# Tuning a minibinder against TsaE

Target, the tRNA threonylcarbamoyladenosine biosynthesis protein TsaE (FCB group): MHGDAQARSERRRFDTDGPGQTARVGRRLAAWLAPGDTVRVSGNLGAGKTCFIQGICAGLGVAEPVTSPTFTLVNEYVGQLGQPGRVPVAHFDLYRLDDPESVLDLGFDEYLDACVCLVEWGDKFPGIMPSDAVTVHIEIGAGTRRTLEIEGGSELVSDLEAAAR

Starting binder, 85 residues: MMSPKGRAQKRRENRDFFLRKYDRAGDLRDQGFSALQVVSMLAAEGKAETDPSRKILLLIGMKMVAKGDPAAQARLQQYLEEERQ

The predicted pose of the binder on its target:
Amino acid sequence: MHGDAQARSERRRFDTDGPGQTARVGRRLAAWLAPGDTVRVSGNLGAGKTCFIQGICAGLGVAEPVTSPTFTLVNEYVGQLGQPGRVPVAHFDLYRLDDPESVLDLGFDEYLDACVCLVEWGDKFPGIMPSDAVTVHIEIGAGTRRTLEIEGGSELVSDLEAAAR
Amino acid sequence: MMSPKGRAQKRRENRDFFLRKYDRAGDLRDQGFSALQVVSMLAAEGKAETDPSRKILLLIGMKMVAKGDPAAQARLQQYLEEERQ
């Protein structure tokens, strides 16, 4: 009775060594994204959330520098390399927001339907995040090592693990 | 309360909408229209548009066109003020 089942969500943990490898995983993730998709990224300050998102934006063909929108709350870009070739991108940072109503007041739901949404601190208000968002948690390890915990479709997470090598 | 099928169709329509508007804005710039002229056109469309997601997409287009152009940025700010009221 199940011919229409969603791909089962899988959680995978793997390491990167240095910002280049972290960004490379982000760059590979971009190949799986289209407008309407959301990536939520969590981790402590300095864990590499913005580095990972810079990798995604590079993979989508965003030409301008990508910085965390800590004070602007959202930055918009257009990627030139994504599917279907021109990709609106919205980069959010929820760190400074105190409640989910403030996020909704930014028009978050409208961005979710229109853009690839990249959300730093996306674990702050889980109830407003799409249930099918790709979830990335970044843990600081020794030196430049990071551990990425990624939840998404099984083929996606396997592909990202391979890209970390 | 849109169904999963309805959301997927909405996202495809939004993609097609953005491509049409962004490509047209680029074409107009290539033909020699100023950033101010293109932002003014997009702002008029944004004012007439009733779909909140499409309004966001038009705003993104205006922001990209206005980069580095003070007159276009002033027009964009005027549009944002008008939308707040």
């Amino acid at each position: 009775m199940h011919g229409d089942a969603q791909a089962r969500s899988e959680r995978r943990r793997f390491d990167t060594d240095g910002p280049g490898q972290t960004a490379r995983v982000g760059r590979r993730l971009a190949a799986w994204l289209a407008p309407g998709d959301t990536v939520r990224v969590s981790g402590n300050l300095g864990a590499g959330k913005t580095c990972f998102i810079q990798g995604i934006c590079a993979g989508l063909g965003v030409a301008e520098p990508v910085t965390s929108p800590t004070f602007t709350l959202v930055n918009e870009y257009v990627g030139q390399l994504g599917q279907p070739g021109r990709v609106p991108v919205a980069h959010f940072d929820l760190y400074r927001l105190d409640d989910p109503e403030s996020v909704l007041d930014l028009g978050f739901d409208e961005y979710l339907d229109a853009c690839v949404c990249l959300v730093e601190w996306g674990d702050k208000f889980p109830g407003i995040m799409p249930s099918d968002a790709v979830t990335v948690h970044i843990e600081i390890g020794a030196g430049t090592r990071r551990t990425l915990e990624i939840e998404g479709g099984s083929e996606l997470v396997s592909d990202l693990e391979a890209a970390a090598r | 309360m849109m169904s999963p099928k309805g959301r997927a169709q909405k996202r495809r329509e939004n993609r097609d909408f953005f491509l049409r508007k962004y490509d047209r804005a680029g074409d107009l710039r290539d033909q020699g229209f100023s950033a101010l002229q293109v932002v003014s056109m997009l702002a008029a469309e944004g004012k007439a548009e009733t779909d909140p997601s499409r309004k966001i997409l038009l705003l993104i287009g205006m922001k990209m066109v206005a980069k580095g152009d003070p007159a276009a940025q002033a027009r964009l700010q005027q549009y944002l003020e008008e939308e707040r009221q």

The target site combines nonpolar residues (Val78, Pro88, Ala114), acids (Glu64, Glu76, Glu110, Asp113), basic Arg86 and accessible backbone at Gly36. The binder meets it mainly through helices 1 and 3.

Each variant makes swaps in the incumbent, the best binder so far. All structures and outcomes are computed, and only experiments could confirm them.

## 1. p.Phe18Trp and p.Lys63Asn

Binder Phe18 rests on target Val78 and Pro88, and binder Lys63 forms a salt bridge with target Glu76. Does this variant bind more tightly or more loosely than the start?

Prediction: More loosely, so the start remains the incumbent.

The tryptophan keeps the packing and hydrogen-bonds to the target's Arg86 backbone, while the asparagine retains only a hydrogen bond to target Glu76. The shorter side chain may cover that acid poorly, though either swap could be responsible.

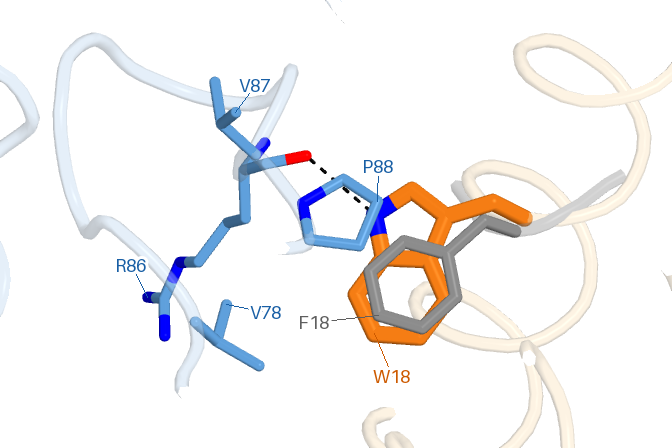
Swap p.Phe18Trp, old side chain gray and new orange, with target Val78, Arg86 and Pro88 in blue. These views use one predicted model apiece and draw its polar contacts as dashes; some don't hold up in repeat predictions, and the text doesn't count them.

## 2. p.Ser53Asn and p.Ile60Thr

On helix 3, Ser53 hydrogen-bonds to the target's Glu110 backbone and Ile60 lies against target Glu76. How do these swaps change affinity?

Prediction: They probably lower it sharply.

No reliable binding arrangement emerges, so contacts cannot explain the loss. Threonine offers less nonpolar surface, which may contribute.

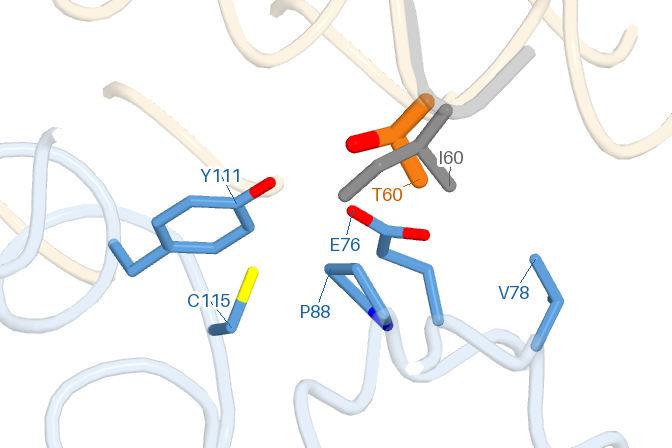
Swap p.Ile60Thr, overlaid on the earlier pose, with target Glu76, Pro88 and Tyr111.

## 3. p.Asn14His and p.Tyr22Leu

On helix 1, Asn14 hydrogen-bonds to the target's Asp113 backbone and Tyr22 covers target Val78 and Arg86. What happens to binding with these swaps?

Prediction: It improves, and this variant becomes the incumbent.

The histidine only grazes target Asp113 and Ala114, the leucine stays against target Arg86, and binder Ile60 gains target Pro88. That packing may help, but the contacts do not clearly explain the gain.

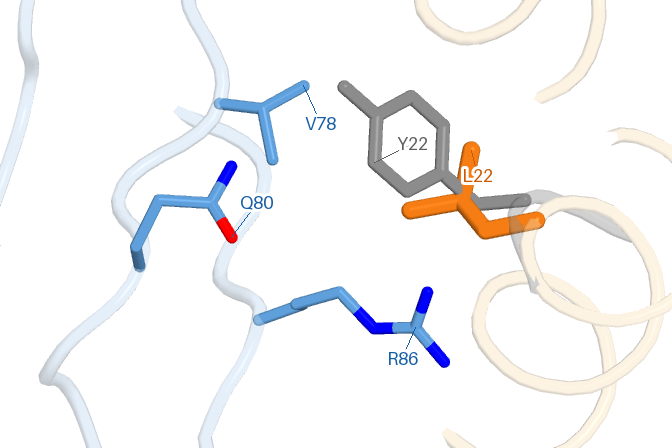
Swap p.Tyr22Leu with target Val78, Gln80 and Arg86.

## 4. p.Arg15Gln and p.Leu57Ala

Binder Arg15 touches target Pro84, and binder Leu57 sits against target Pro88 and Ala114. Is the variant a tighter or looser binder than the incumbent?

Prediction: Much looser.

The glutamine hydrogen-bonds to the target backbone at Pro35 and Asp113, but the alanine makes no lasting contact. Trimming leucine plausibly gives up nonpolar burial that the new bonds cannot repay.

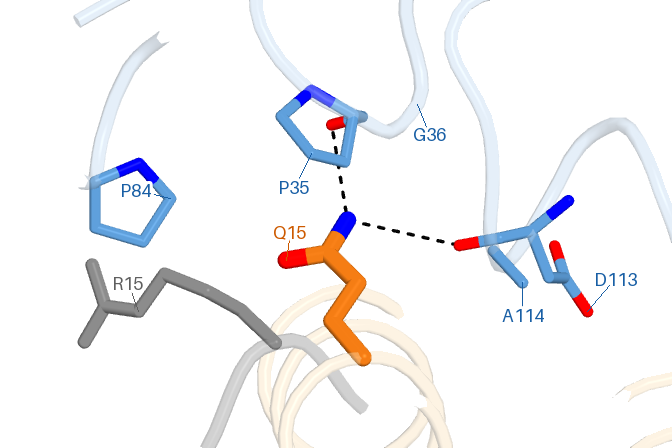
Swap p.Arg15Gln with target Pro35, Pro84 and Asp113.

## 5. p.Ile60Pro and p.Met64Glu

On helix 3, Ile60 contacts target Glu76 and Pro88, while binder Met64 contacts target Val78. How does affinity respond?

Prediction: It probably falls steeply.

The proline keeps target Glu76, and the glutamate adds a hydrogen bond to target Gln80, but bonds to target Gly36, Glu64 and Glu110 disappear. Proline may distort the helix, and a charge may sit poorly against valine.

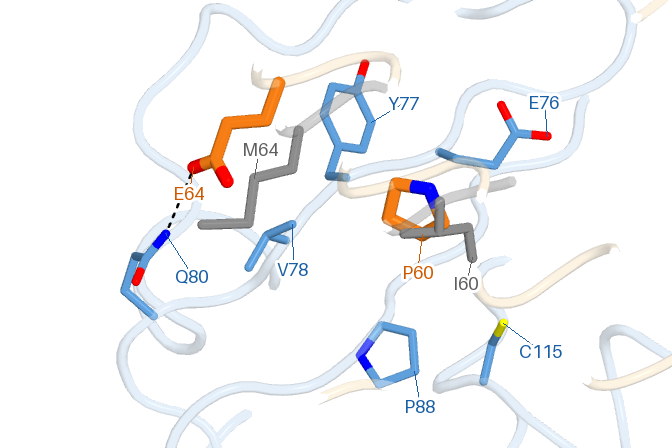
Swaps p.Ile60Pro and p.Met64Glu with target Glu76, Val78 and Gln80.

## 6. p.Ser53Asn and p.Ile60Arg

Binder Ser53 bonds to the target's Glu110 backbone, and binder Ile60 meets target Glu76 and Pro88. What happens to binding if we make these swaps?

Prediction: It gets far weaker.

The binder's placement is uncertain. Arginine may be too long and polar here, although the asparagine shared with variant 2 could account for both losses.

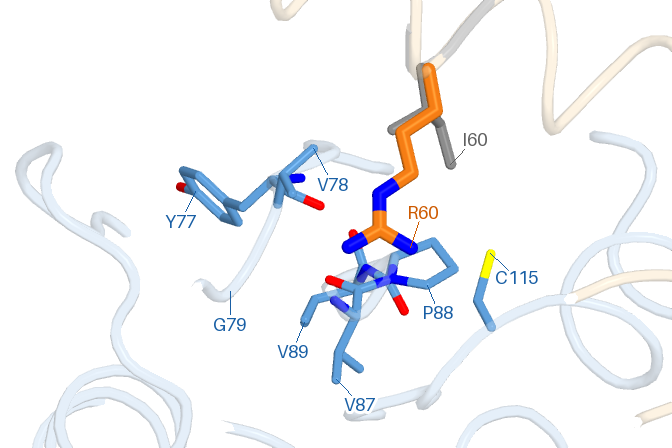
Swap p.Ile60Arg, overlaid on the earlier pose, with target Val78, Pro88 and Cys115.

## 7. p.Arg11Lys and p.Ile56Gln

Arg11 on helix 1 hydrogen-bonds to the target's Gly36 backbone, and Ile56 on helix 3 touches target Glu110 and Tyr111. Is this variant tighter or looser than the incumbent?

Prediction: Much tighter, making it the new incumbent.

The binder shifts. The lysine keeps the backbone bond and reaches target Asp113, which binder His14 now hydrogen-bonds to. The glutamine lies against target Gly107 and Glu110. An amide may suit this polar edge better than isoleucine, but neither swap can be credited alone.

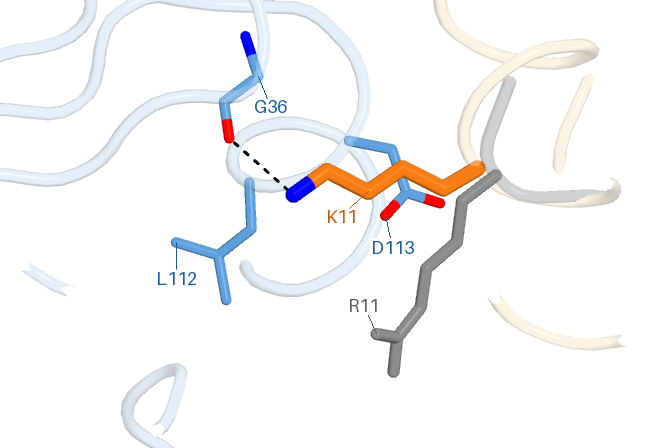
Swap p.Arg11Lys, with the old binder overlaid on the new pose, beside target Gly36 and Asp113.

## 8. p.Asp27Glu and p.Lys63Arg

Asp27 on helix 1 forms a salt bridge with target Arg86, and binder Lys63 leans on target Glu76. How do these swaps change affinity?

Prediction: They probably leave it about the same, so the incumbent stays.

The glutamate only brushes target Arg86, while the arginine gains a salt bridge to target Glu76 and a hydrogen bond to target Tyr111. Loss and gain may cancel.

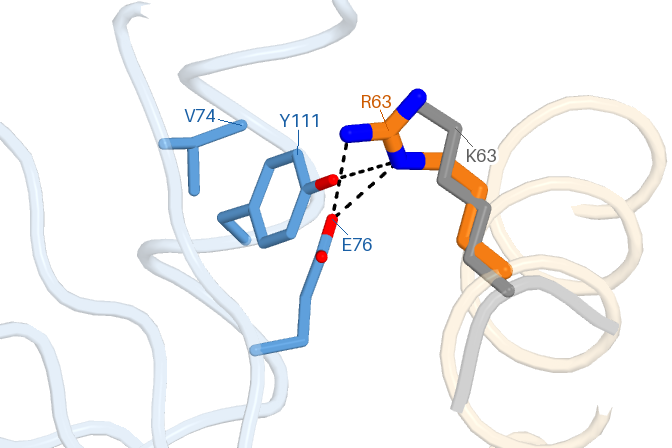
Swap p.Lys63Arg with target Val74, Glu76 and Tyr111.

## 9. p.Ser53Tyr and p.Ile60Trp

Binder Ser53 hydrogen-bonds to target Glu110, and binder Ile60 now rests on target Glu110 and Tyr111. What happens to binding with aromatic rings here?

Prediction: It weakens greatly.

No dependable pose is found. Either large ring might crowd helix 3 away from the target.

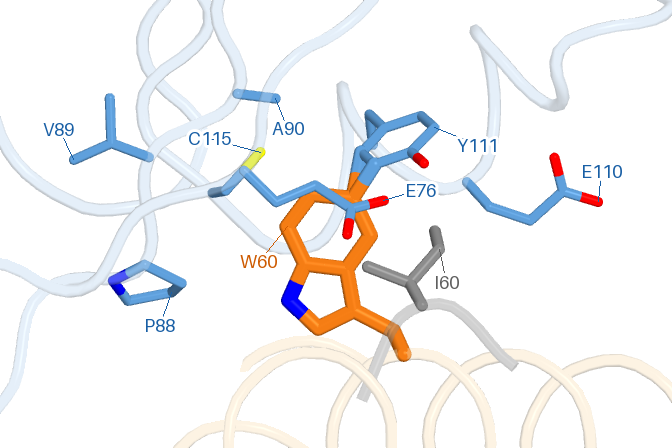
Swap p.Ile60Trp with target Glu76, Pro88, Glu110 and Tyr111.

## 10. p.Lys11Gln and p.Leu22Lys

Binder Lys11 bonds to the target's Gly36 backbone, and binder Leu22 covers target Val78 and Pro88. Relative to the incumbent, is binding tighter or looser?

Prediction: Far looser.

The glutamine touches target Asp113 but loses the backbone bond, and the new lysine keeps only target Pro88. Binder Asp23 also loses its salt bridge to target Arg86. Both the missing bonds and a charge on nonpolar surface are plausible costs.

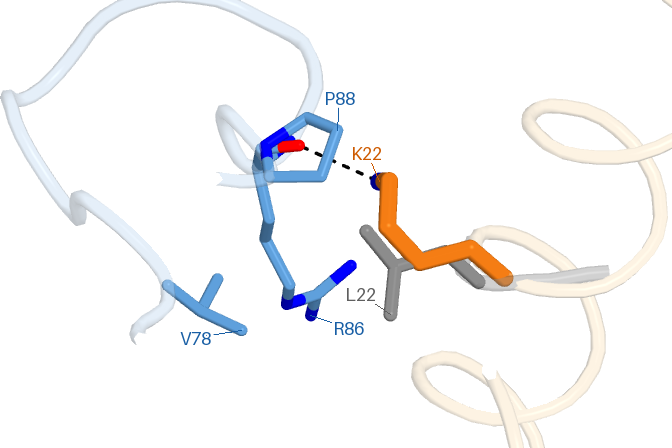
Swap p.Leu22Lys with target Val78, Arg86 and Pro88.

## 11. p.Leu22Gly and p.Lys63Met

Binder Leu22 sits on target Val78 and Pro88, and binder Lys63 on target Glu76. How does this pair change affinity?

Prediction: It probably lowers it substantially.

The complex is too uncertain to read contacts from. Glycine removes the side chain and tends to loosen helices, making it a suspect, though methionine may contribute.

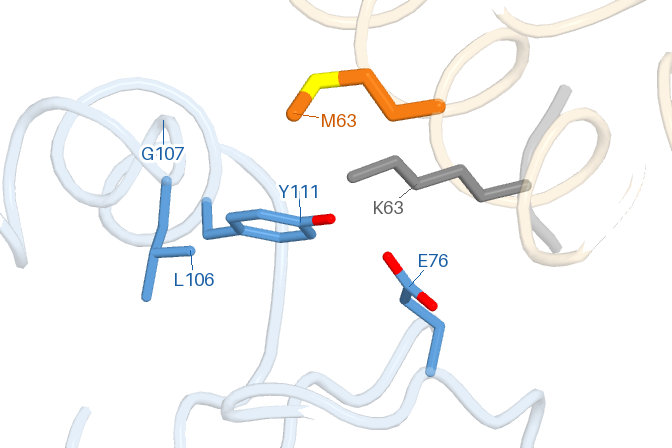
Swap p.Lys63Met with target Glu76, Leu106 and Tyr111.

## 12. p.Gln56Asn and p.Lys63His

Binder Gln56 meets target Gly107 and Glu110, and binder Lys63 meets target Glu76. What happens to binding if we go with these swaps?

Prediction: It is roughly unchanged, and the incumbent stays.

The asparagine trades contact with target Gly107 for a hydrogen bond to target Glu110, and the histidine still touches target Glu76. Both positions seem to allow some polar alternatives.

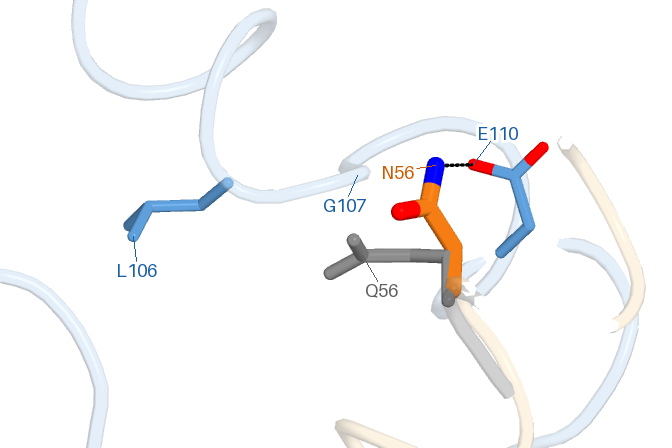
Swap p.Gln56Asn with target Leu106, Gly107 and Glu110.

## 13. p.Lys63Thr and p.Lys67Ser

Binder Lys63 touches target Glu76. Lys67, in a binder loop, bonds to that residue's backbone and forms a salt bridge with target Glu64. Is the variant tighter or looser than the incumbent?

Prediction: Looser.

The threonine scarcely reaches target Glu76, and the serine holds no stable contact. Short, neutral side chains probably cannot span the gap to these acids.

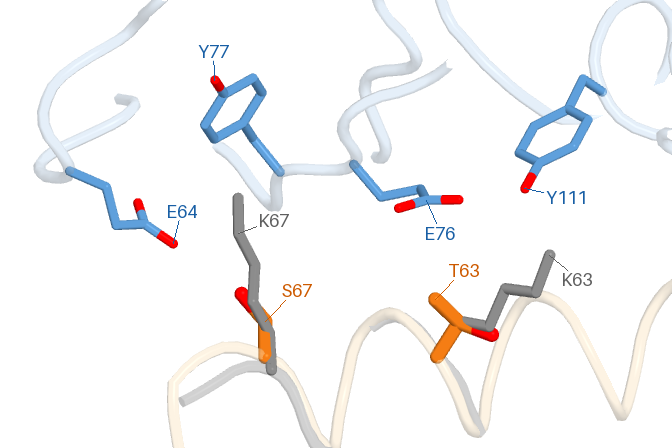
Swaps p.Lys67Ser and p.Lys63Thr with target Glu64 and Glu76.

## 14. p.Lys11Leu and p.Phe18Val

Binder Lys11 engages target Gly36 and Asp113, and binder Phe18 lies across target Pro88 and Ala114. How does affinity change?

Prediction: It probably drops sharply.

The leucine only skims target Asp113, and the valine keeps just target Ala114. As in variant 10, the hydrogen bond to target Gly36 disappears, which may compound the loss of the ring's packing.

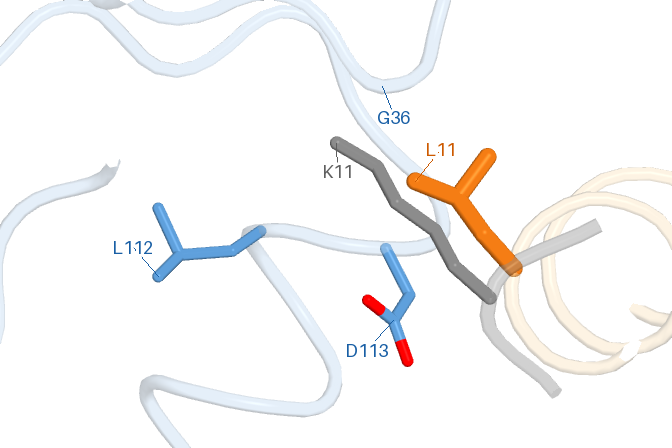
Swap p.Lys11Leu with target Gly36, Leu112 and Asp113.

## 15. p.Leu19Ile and p.Leu57Tyr

Leu19 on helix 1 contacts target Pro35 and Pro88, and Leu57 on helix 3 contacts target Glu110. What happens to binding with this pair?

Prediction: It gets weaker.

The isoleucine loses target Pro35, while the tyrosine bonds to the target's Glu110 backbone and reaches target Ala114. Binder His14, Leu22 and Ile60 each lose some packing, suggesting that the new shapes disturb the surrounding fit.

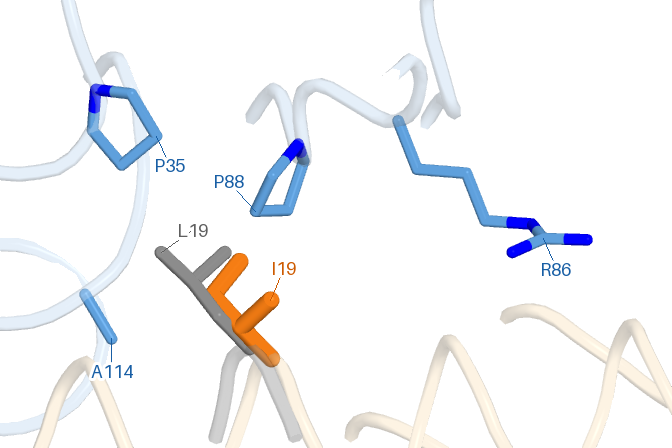
Swap p.Leu19Ile with target Pro35, Arg86 and Pro88.

## The final design

The best design is variant 7, carrying p.Arg11Lys, p.Asn14His, p.Tyr22Leu and p.Ile56Gln. It is predicted to bind far better than the start, and its interface is modelled with confidence.

Final sequence: MMSPKGRAQKKREHRDFFLRKLDRAGDLRDQGFSALQVVSMLAAEGKAETDPSRKQLLLIGMKMVAKGDPAAQARLQQYLEEERQ

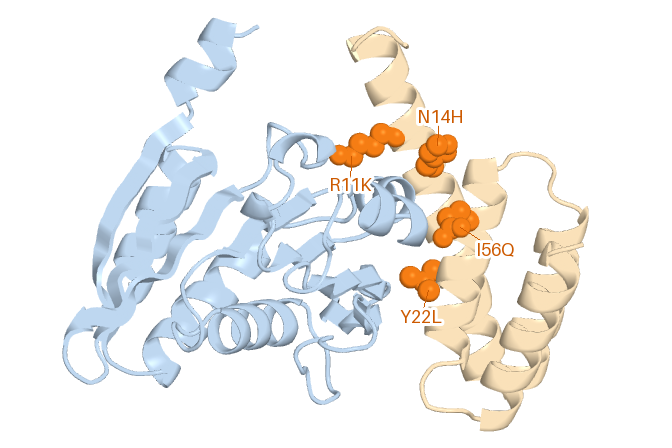
The final complex, target pale blue and binder pale orange, with side chains changed from the start as orange spheres.

## What this target wants

Because swaps come in pairs, preferences at single positions are inferences. On binder helix 1, the predictions favor a long, basic side chain at 11 to reach the target's Gly36 backbone, with histidine at 14 beside target Asp113. Nonpolar binder Phe18, Leu19 and Leu22 cover the patch around target Pro88, and binder aspartates at 23, 27 and 30 pair with target Arg86.

Along binder helix 3, they favor small Ser53, an amide at 56, and aliphatic Leu57 and Ile60 around target Glu110, with binder Met64 over target Val78. Binder position 63 accepts lysine, arginine or histidine near target Glu76, while binder Lys67 supplies reach and charge for target Glu64.

The predictions argue against shrinking the nonpolar anchors, putting charge at binder positions 22, 60 or 64, enlarging 53 and 60 together, and placing proline or glycine at helical contact positions.